# Mutations in a nanobody designed against a Bradyrhizobium thioesterase

The target was a thioesterase from Bradyrhizobium.

Target sequence: MPTLELSTAWLDFNGHLTERRFLQLCGSGTEYLLSHLGIGNEYRGRGSFYTLETHLSHLGELHAGDRVVVTTQVLSADEKRLHLFHVIRREFAEKPAATGEQMLIHVDAPTGRSAPVQGMVRERIQELAELHAHLPLPMQAGAGIRMRLSRTPTSATTREQVSR

Starting nanobody (VHH), numbered sequentially along the chain: QVQLVESGGGLVQAGGSLRLSCTASGRPISLFSIAWFRQAPGKERDRVSAIDGTGSITWYHDSVKGRFTISRDNAKNTVYLQMNSLKPEDTAVYYCAANPLVGLGTEGQYTYWGQGTQVTVSS

Here is the predicted structure of the unmutated complex.
């Protein structure tokens, strides 16, 4: 993903990056990862990934003129789900400005239902997940917002675009 | 898990050219963003150029833009740095490094390193 320079249109009245723009940066990271895996190219017409959940952590401020980079770690994957962790940093900073944790699900294009990833894309996901399994887990991974709740597992969600 | 081996270094006169190669083993090089770093005596090691896993995104330090070209051949498991119009200040040990995360990232995220290859540019 190329470096992105932040504009004043992305800021609130206090000069800080608005919350929706952090989500937009995470969405850009997801699109880049999927392209890296072959979605939208050799996989065209077979299916795509849709976001089930996103959790953002705001760790530092970003301002107009800042240049940012996004990196993505695969935390886990199975035959149809892809668990991603994005880190947003200023171009030369080691400390994160924000993180985005996402769960994605593969949807088969002909049927419109969740289904296993096919072909070379599945193999690339498996290789990437195996490589990333040896990396440290980010401190914020798995830490979502919670209270003591009783929760019934839910069905897969309907199709939804990340960048809306 | 991935091993990187650089080659192609040597001695050239100013204005000359060299092509460095970085060959991976153990893992497909396509899983990684690859960067070339260099370190001259008494100086810190700096990222000179980087390329993403697909080859579609490249980065160059200002000191080498227009003179150096990074490329990849994933079928040969190799990344190249074509260095043209070499200057004495390009003299350094050049290292190939790999970032396992998706994205070019920052310099600190490159965790796999080759042994380095010497490039010497005489005036």
């Amino acid at each position: 993903m190329p470096t992105l320079e932040l504009s004043t249109a992305w800021l609130d009245f206090n000069g800080h990056l608005t919350e929706r723009r952090f989500l937009q940066l995470c969405g850009s990271g997801t699109e880049y990862l999927l392209s890296h895996l072959g979605i939208g190219n050799e996989y065209r017409g077979r299916g795509s990934f849709y976001t089930l959940e996103t959790h953002l952590s705001h760790l530092g401020e970003l301002h107009a003129g800042d240049r940012v980079v996004v990196t993505t770690q695969v935390l886990s994957a199975d035959e149809k789900r892809l668990h991603l962790f994005h880190v947003i940093r200023r171009e030369f900073a080691e400390k994160p400005a924000a993180t985005g944790e996402q769960m994605l699900i593969h949807v088969d294009a002909p049927t419109g239902r969740s289904a296993p990833v096919q072909g070379m894309v599945r193999e690339r996901i498996q290789e990437l997940a195996e490589l990333h399994a040896h990396l440290p887990l980010p401190m914020q991974a798995g830490a979502g917002i919670r209270m003591r709740l009783s929760r019934t597992p839910t069905s897969a969600t309907t199709r939804e675009q990340v960048s809306r | 898990q991935v091993q990187l081996v650089e080659s192609g270094g040597g001695l050239v006169q100013a204005g000359g050219s060299l092509r460095l190669s970085c060959t991976a083993s153990g893992r497909p090089i396509s899983l990684f963003s690859i960067a070339w770093f260099r370190q001259a005596p008494g100086k810190e090691r700096d990222r000179v150029s980087a390329i993403d896993g697909t080859g579609s995104i490249t980065w160059y330090h200002d000191s080498v833009k227009g003179r150096f070209t990074i490329s990849r051949d994933n079928a040969k498991n190799t990344v190249y740095l074509q260095m043209n119009s070499l200057k004495p200040e390009d003299t350094a040990v050049y290292y190939c490094a790999a970032n396992p995360l998706v994205g070019l990232g920052t310099e600190g995220q490159y965790t796999y390193w080759g042994q380095g290859t010497q490039v010497t540019v005489s005036s």

All structures and outcomes reported here were predicted by computation, and none was measured in an experiment.

## Step 1: G108S

G108S, in CDR3, was predicted to be tolerated, ranking level with the starting design. The glycine had only grazed the target's loop residue E94, whereas serine formed a hydrogen bond with it. The added bond brought no evident benefit, and the starting design remained the baseline.

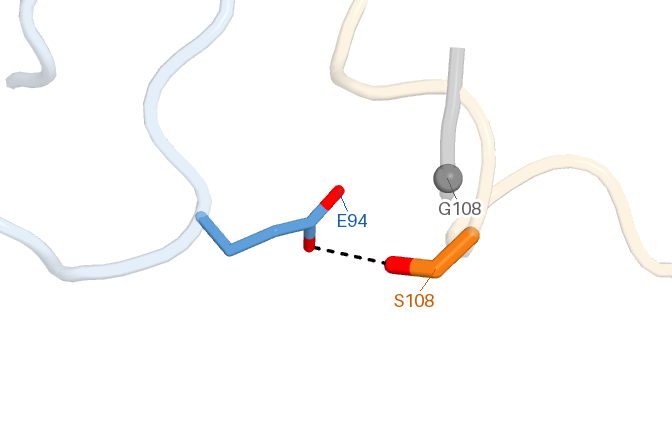
G108S is shown with target E94, with the old side chain in gray, the new one in orange and target residues in blue. Dashes in these pictures mark polar contacts in a single prediction; the discussion ignores those that don't recur across predictions.

## Step 2: L101I

The CDR3 mutation L101I left the ranking essentially unchanged. Leucine had rested against the target's strand residues T71 and Q73 and its loop residue L135. Isoleucine kept T71 and L135 but exchanged Q73 for T72. Binder V102 also gained contact with T72, while binder Q109 lost its hydrogen bond to T71. The site appeared to accept either hydrophobic isomer, and leucine was retained.

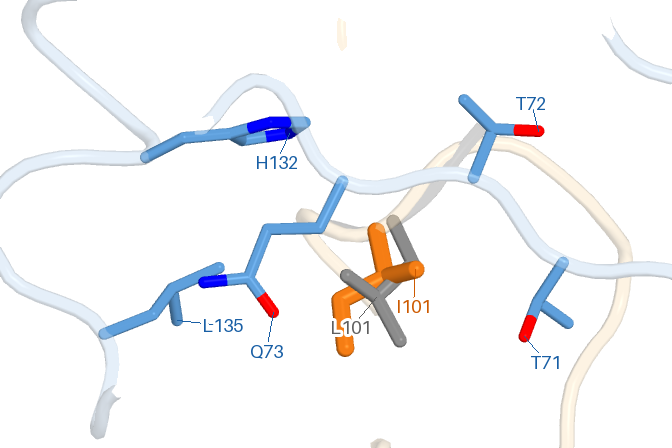
L101I is shown with target T71, T72, Q73, H132 and L135.

## Step 3: L104M

L104M, also in CDR3, outperformed the baseline in silico. Leucine had made no consistent contact with the target, and the longer, more flexible methionine only brushed the target's N-terminal M1. So faint a contact does not explain the gain. The mutation was carried forward.

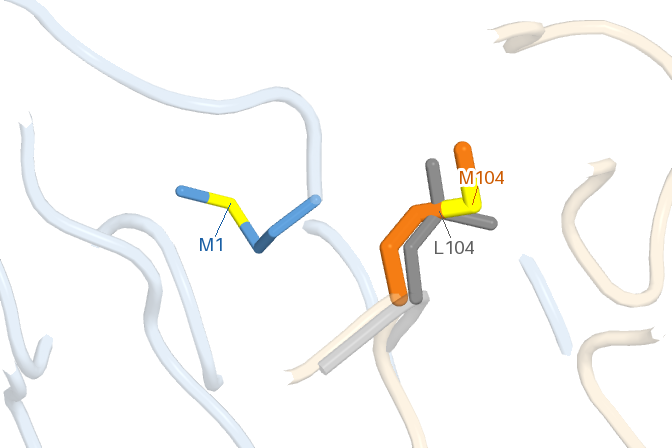
L104M is shown with target M1.

## Step 4: P100V

With P100V in CDR3, the design ranked worse. Proline had lain against target L135 and hydrogen-bonded through its backbone to the helix residue H132. Valine preserved both interactions and also reached target L131, so lost contacts did not account for the result. The proline ring may have helped hold the loop in shape, and it was kept.

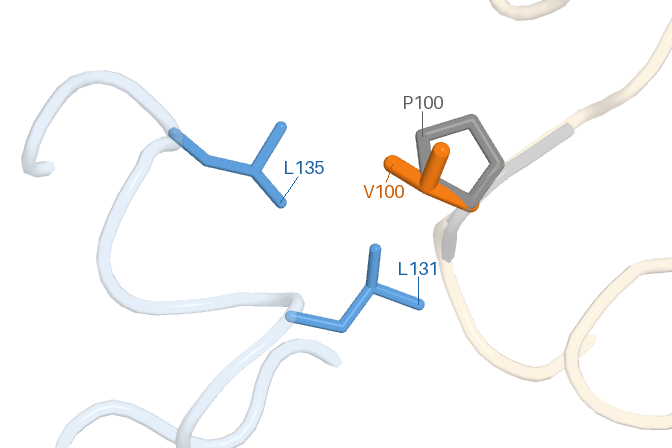
P100V is shown with target L131 and L135.

## Step 5: I57S

I57S, in CDR2, was predicted to be advantageous. Isoleucine had contacted target M1, P2 and Y32, and serine kept only M1 and P2. New hydrogen bonds appeared elsewhere, from binder D52 to the backbone of target M1, from binder W59 to target E91, and from binder T106 to target E94. The smaller side chain may have let the surrounding loops settle closer to the target. The baseline now carried L104M and I57S.

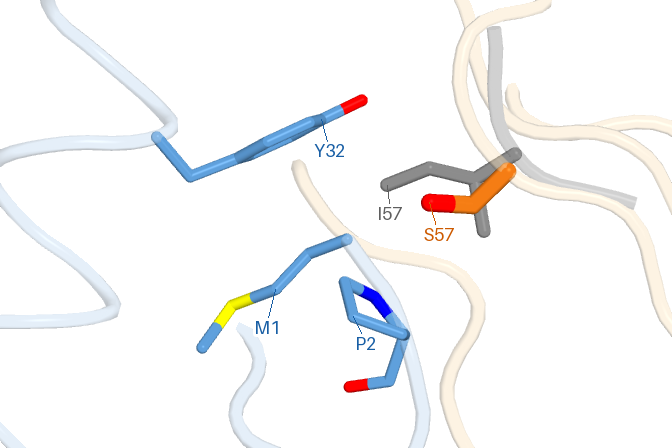
I57S is shown with target M1, P2 and Y32.

## Step 6: T106K

The CDR3 mutation T106K underperformed in silico and was discarded. Threonine had leaned on target R89 and hydrogen-bonded to E94. Lysine formed a salt bridge with E94 and still touched R89, but this placed two positive charges close together. Binder W59, G108 and Q109 also lost their hydrogen bonds to target E91, E94 and T71, respectively. Repulsion and the disturbance of these neighbors probably outweighed the salt bridge.

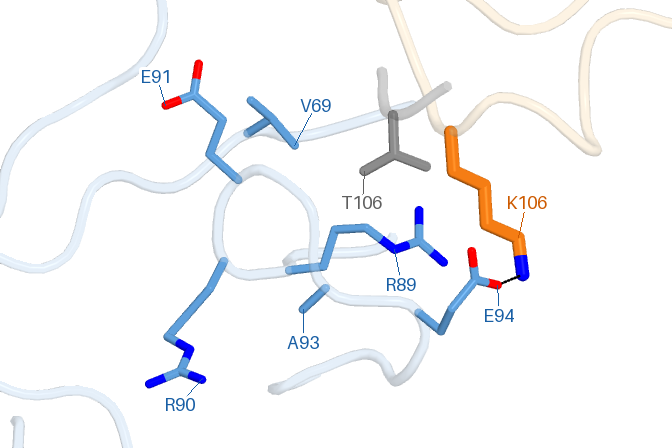
T106K is shown with nearby target residues, including R89, E91 and E94.

## Step 7: V102A

V102A, in CDR3, ranked about level with the baseline. Valine had nestled among target Y32, L33, T72 and L128, with a hydrogen bond between its own backbone and that of T72. Alanine gave up L33 and L128 but kept the rest. The backbones of binder S30 and G53 gained hydrogen bonds to target H36 and Y32, while binder D52 lost its bond to Y32, and T106 and G108 lost theirs to target E94. A small side chain seemed sufficient with the backbone pairing intact, but valine stayed.

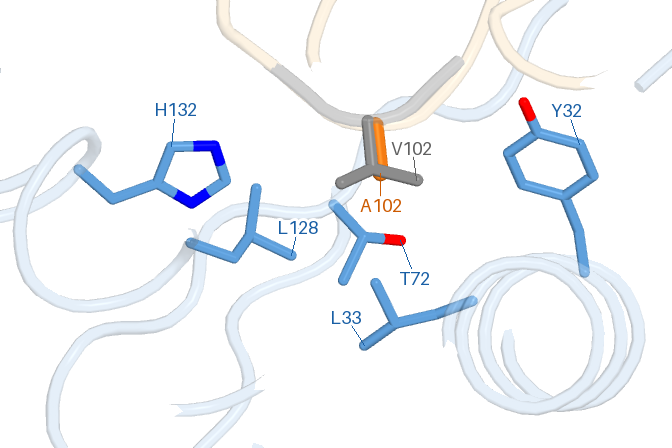
V102A is shown with target Y32, L33, T72, L128 and H132.

## Step 8: V102P

V102P was predicted to be severely damaging and was not adopted. Proline lost valine's contacts with target L33, T72 and L128, instead touching Y32 and H36 and hydrogen-bonding to Y32 through its backbone. The backbone pairing with T72 disappeared, plausibly because proline has no amide hydrogen to donate and restricts the chain's shape. Some new contacts formed elsewhere, but binder S57, W59 and G108 lost their interactions with target P2, E91 and E94.

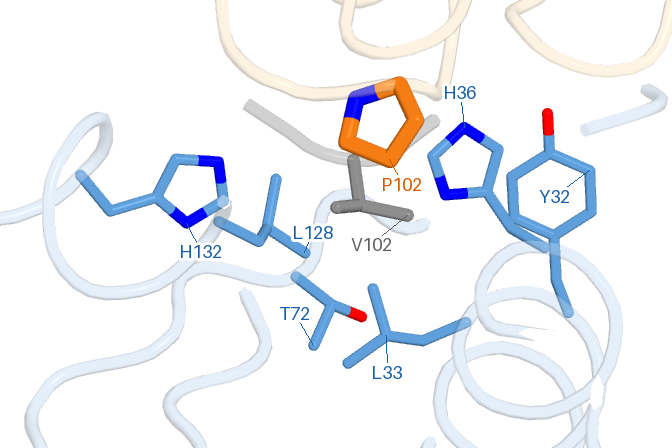
V102P is shown with nearby target residues, including Y32, L33, H36 and T72.

## Step 9: D52K

A design carrying D52K in CDR2 was predicted to bind much more weakly. Aspartate had rested on target Y32 and hydrogen-bonded to both Y32 and the backbone of M1. Lysine stayed against Y32 but replaced these bonds with one to target S35. Binder L31, G53 and T54 gained hydrogen bonds around target S35 and H36, while L31 left target L131 and binder S57 left M1 and P2. The long, positive side chain appeared to shift CDR2 away from the target's N-terminus. Aspartate was retained.

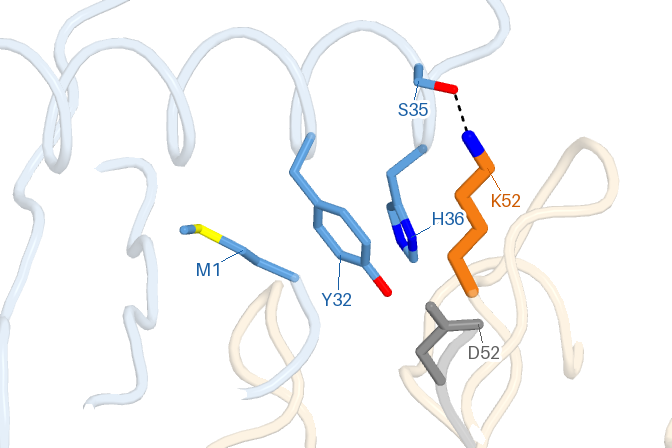
D52K is shown with target M1, Y32, S35 and H36.

## Step 10: V102H

V102H ranked far worse than the baseline and was dropped. Histidine kept valine's backbone bond with target T72 and its contacts with Y32, L33 and T72, but touched H36 in place of L128. Binder S57 lost target M1, and binder G108 lost its bond to E94. Backbone pairing alone was therefore not enough. Given that alanine was tolerated, the larger, polar ring probably fitted poorly in this mostly hydrophobic site.

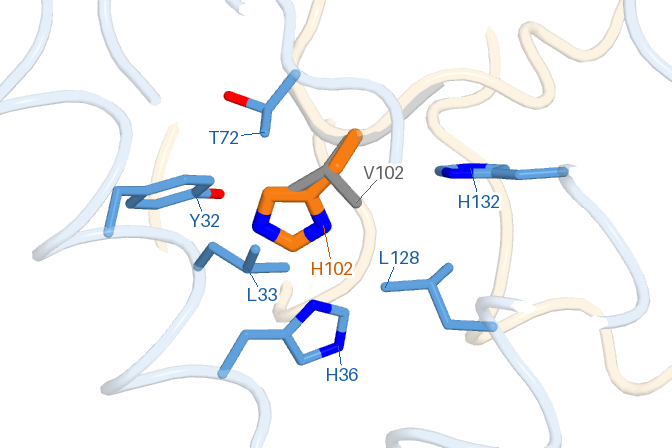
V102H is shown with nearby target residues, including Y32, L33, H36, T72 and L128.

## Step 11: Y112P

Y112P, at the end of CDR3, was predicted to be damaging. Tyrosine had only skimmed target L131, and proline had no lasting contact with the target. Binder T106 also lost its hydrogen bond to target E94. Since the direct contact had been marginal, the cost may have come from altered loop geometry. The baseline kept its tyrosine.

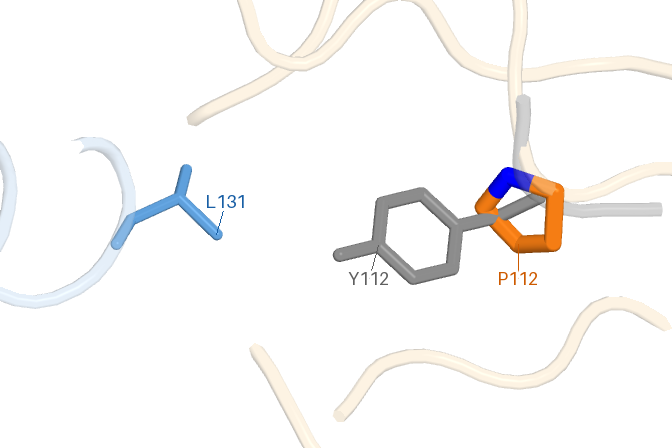
Y112P is shown with target L131.

## Step 12: G108S

On the baseline containing L104M and I57S, G108S was again predicted to be tolerated. Here glycine already hydrogen-bonded to target E94 through its backbone, and serine bonded to the same residue. One link apparently substituted for the other, and the mutation was not carried forward.

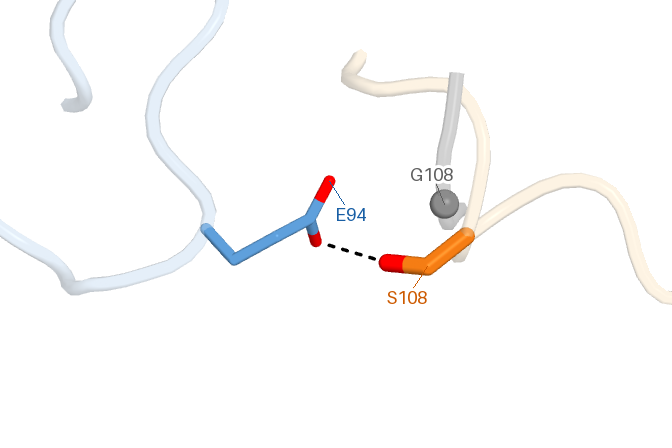
G108S is shown with target E94.

## Step 13: L31S

The CDR1 mutation L31S was predicted to weaken binding. Leucine had covered E127, L128 and L131 on a target helix, whereas serine made only glancing contact with L131. The short, polar side chain probably left this largely hydrophobic patch uncovered. Leucine remained in the baseline.

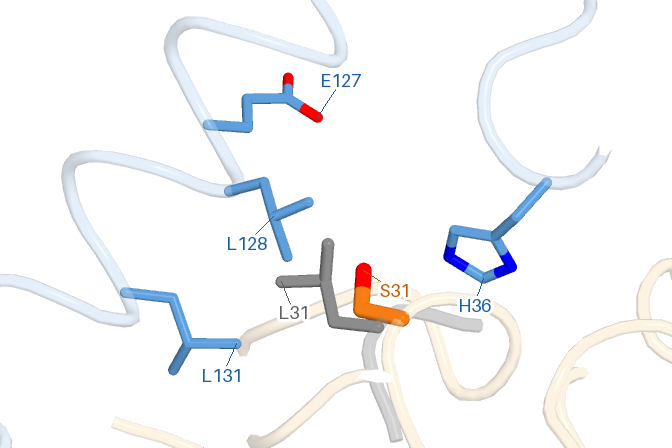
L31S is shown with target H36, E127, L128 and L131.

## Step 14: G105E

G105E, in CDR3, underperformed by a wide margin in silico. Glycine had sat at the edge of contact with the target's strand residues V69 and T71. Glutamate pressed against T71 and R89 and formed a salt bridge with R89, and binder T106 gained contact with target E91. In CDR2, however, T54 lost target H36, and S57 lost M1 and P2. Making room for a side chain may have displaced the binder at a cost the salt bridge could not repay. Glycine was kept.

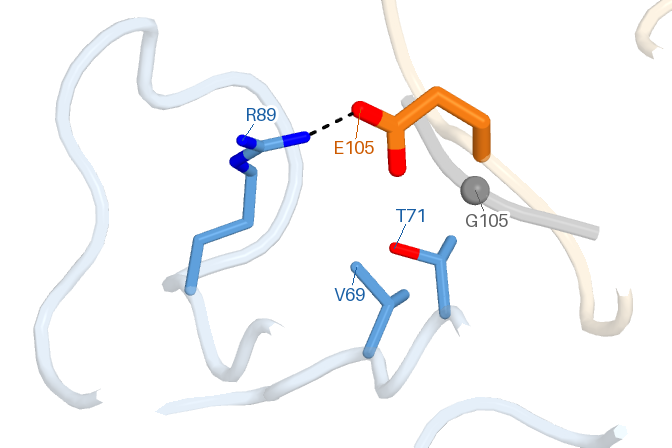
G105E is shown with target V69, T71 and R89.

## Step 15: T54S

T54S, in CDR2, made no appreciable difference to the ranking. Threonine had rested on the target's helix residue H36, while serine only lightly touched H36 and Y32. The backbone of binder S30 gained a hydrogen bond to H36. The threonine methyl group thus seemed dispensable, and the baseline was unchanged.

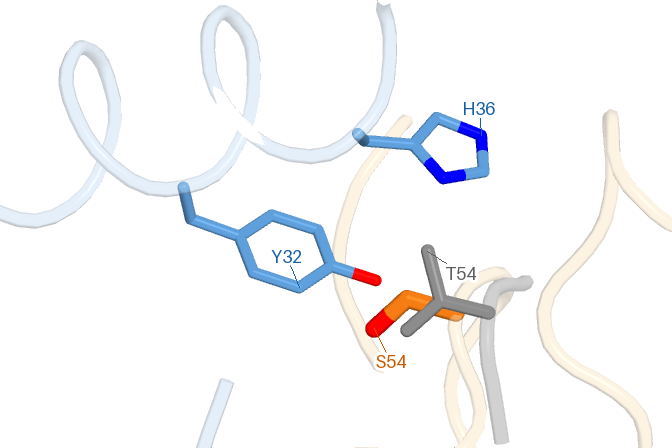
T54S is shown with target Y32 and H36.

## Step 16: T106N

With T106N, the design was predicted to bind more tightly. In place of threonine's contact with target R89 and bond to E94, asparagine hydrogen-bonded to the backbone of target R90, F92 and A93 and lay against E91 and F92. The binder's framework residue R47 gained a salt bridge with E91, and the backbone of binder E107 bonded to E94. Binder Q109 lost its bond to target T71 but met R89. A neutral amide can both donate and accept hydrogen bonds, which probably suited this exposed target backbone without the repulsion suspected for lysine. T106N joined the baseline.

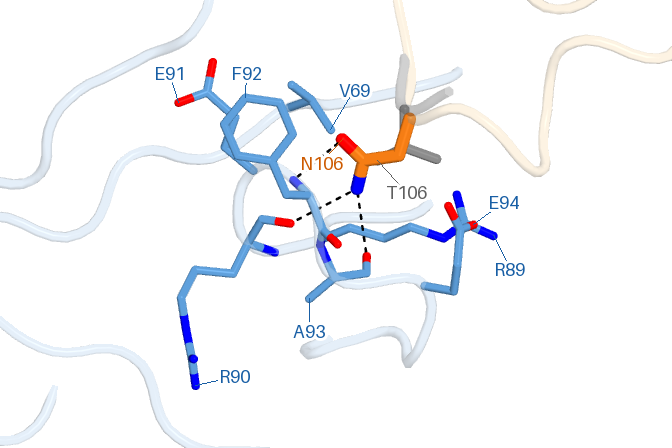
T106N is shown with nearby target residues, including R90, E91, F92, A93 and E94.

## Step 17: V102P

Introduced into the baseline containing T106N, V102P ranked worse. Proline kept valine's contacts with target Y32 and L33 but lost L128 and the backbone bond with T72. Binder L101 gained contacts with target T72 and H132, apparently without compensating. The penalty was smaller than in step 8, but the same backbone pairing was missing in both cases. Valine was retained.

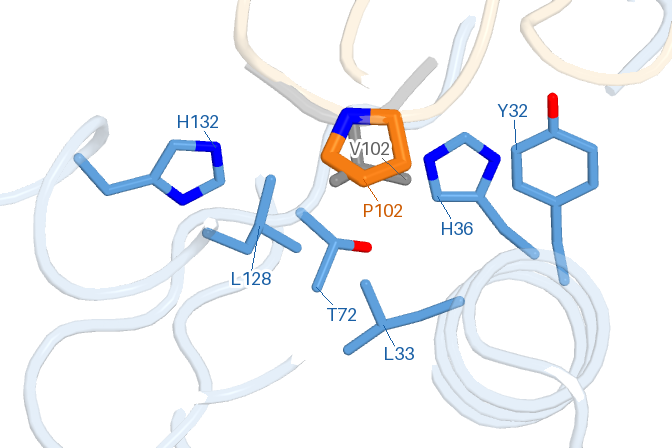
V102P is shown with nearby target residues, including Y32, L33, T72 and L128.

## The final design

The best design overall combined I57S, L104M and T106N. It ranked far better than the starting design, and its interface was predicted with confidence.

Final sequence: QVQLVESGGGLVQAGGSLRLSCTASGRPISLFSIAWFRQAPGKERDRVSAIDGTGSSTWYHDSVKGRFTISRDNAKNTVYLQMNSLKPEDTAVYYCAANPLVGMGNEGQYTYWGQGTQVTVSS

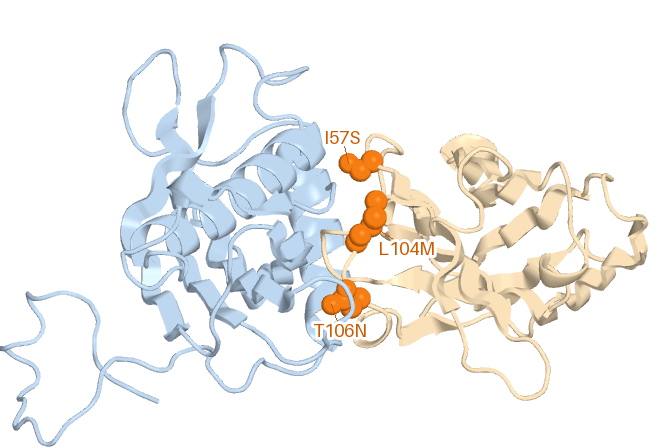
The final complex is shown with the target in pale blue, the binder in pale orange and the side chains that differ from the start as orange spheres.

## What the predictions favor against this target

Along the target's 127–135 stretch, the predictions favored hydrophobic cover, with leucine preferred to serine at binder position 31 and proline to valine at 100. Binder Q1, R27 and F32 also contacted this stretch, R27 through a salt bridge with E130, but were never varied. Position 101 accepted leucine or isoleucine. Position 102 did best with a small nonpolar residue, valine or alanine, able to pair with the backbone of target T72.

Near the target's N-terminus and Y32, the predictions favored aspartate at binder position 52 and a small serine at 57, with threonine or serine at 54. At the target's 89–94 segment, they favored a neutral asparagine at 106 that bonded to the target backbone, accompanied by binder R47, W59 and residues 107–109. Position 108 accepted glycine or serine. Methionine was preferred to leucine at 104, for reasons that remained unclear.

The predictions argued against proline at 102 or 112, histidine at 102, lysine at 52 or 106, and glutamate in place of glycine at 105. Both mutations that gave the new residue its own salt bridge ranked worse, suggesting that a charge pair is worth little here if it disrupts the surrounding contacts.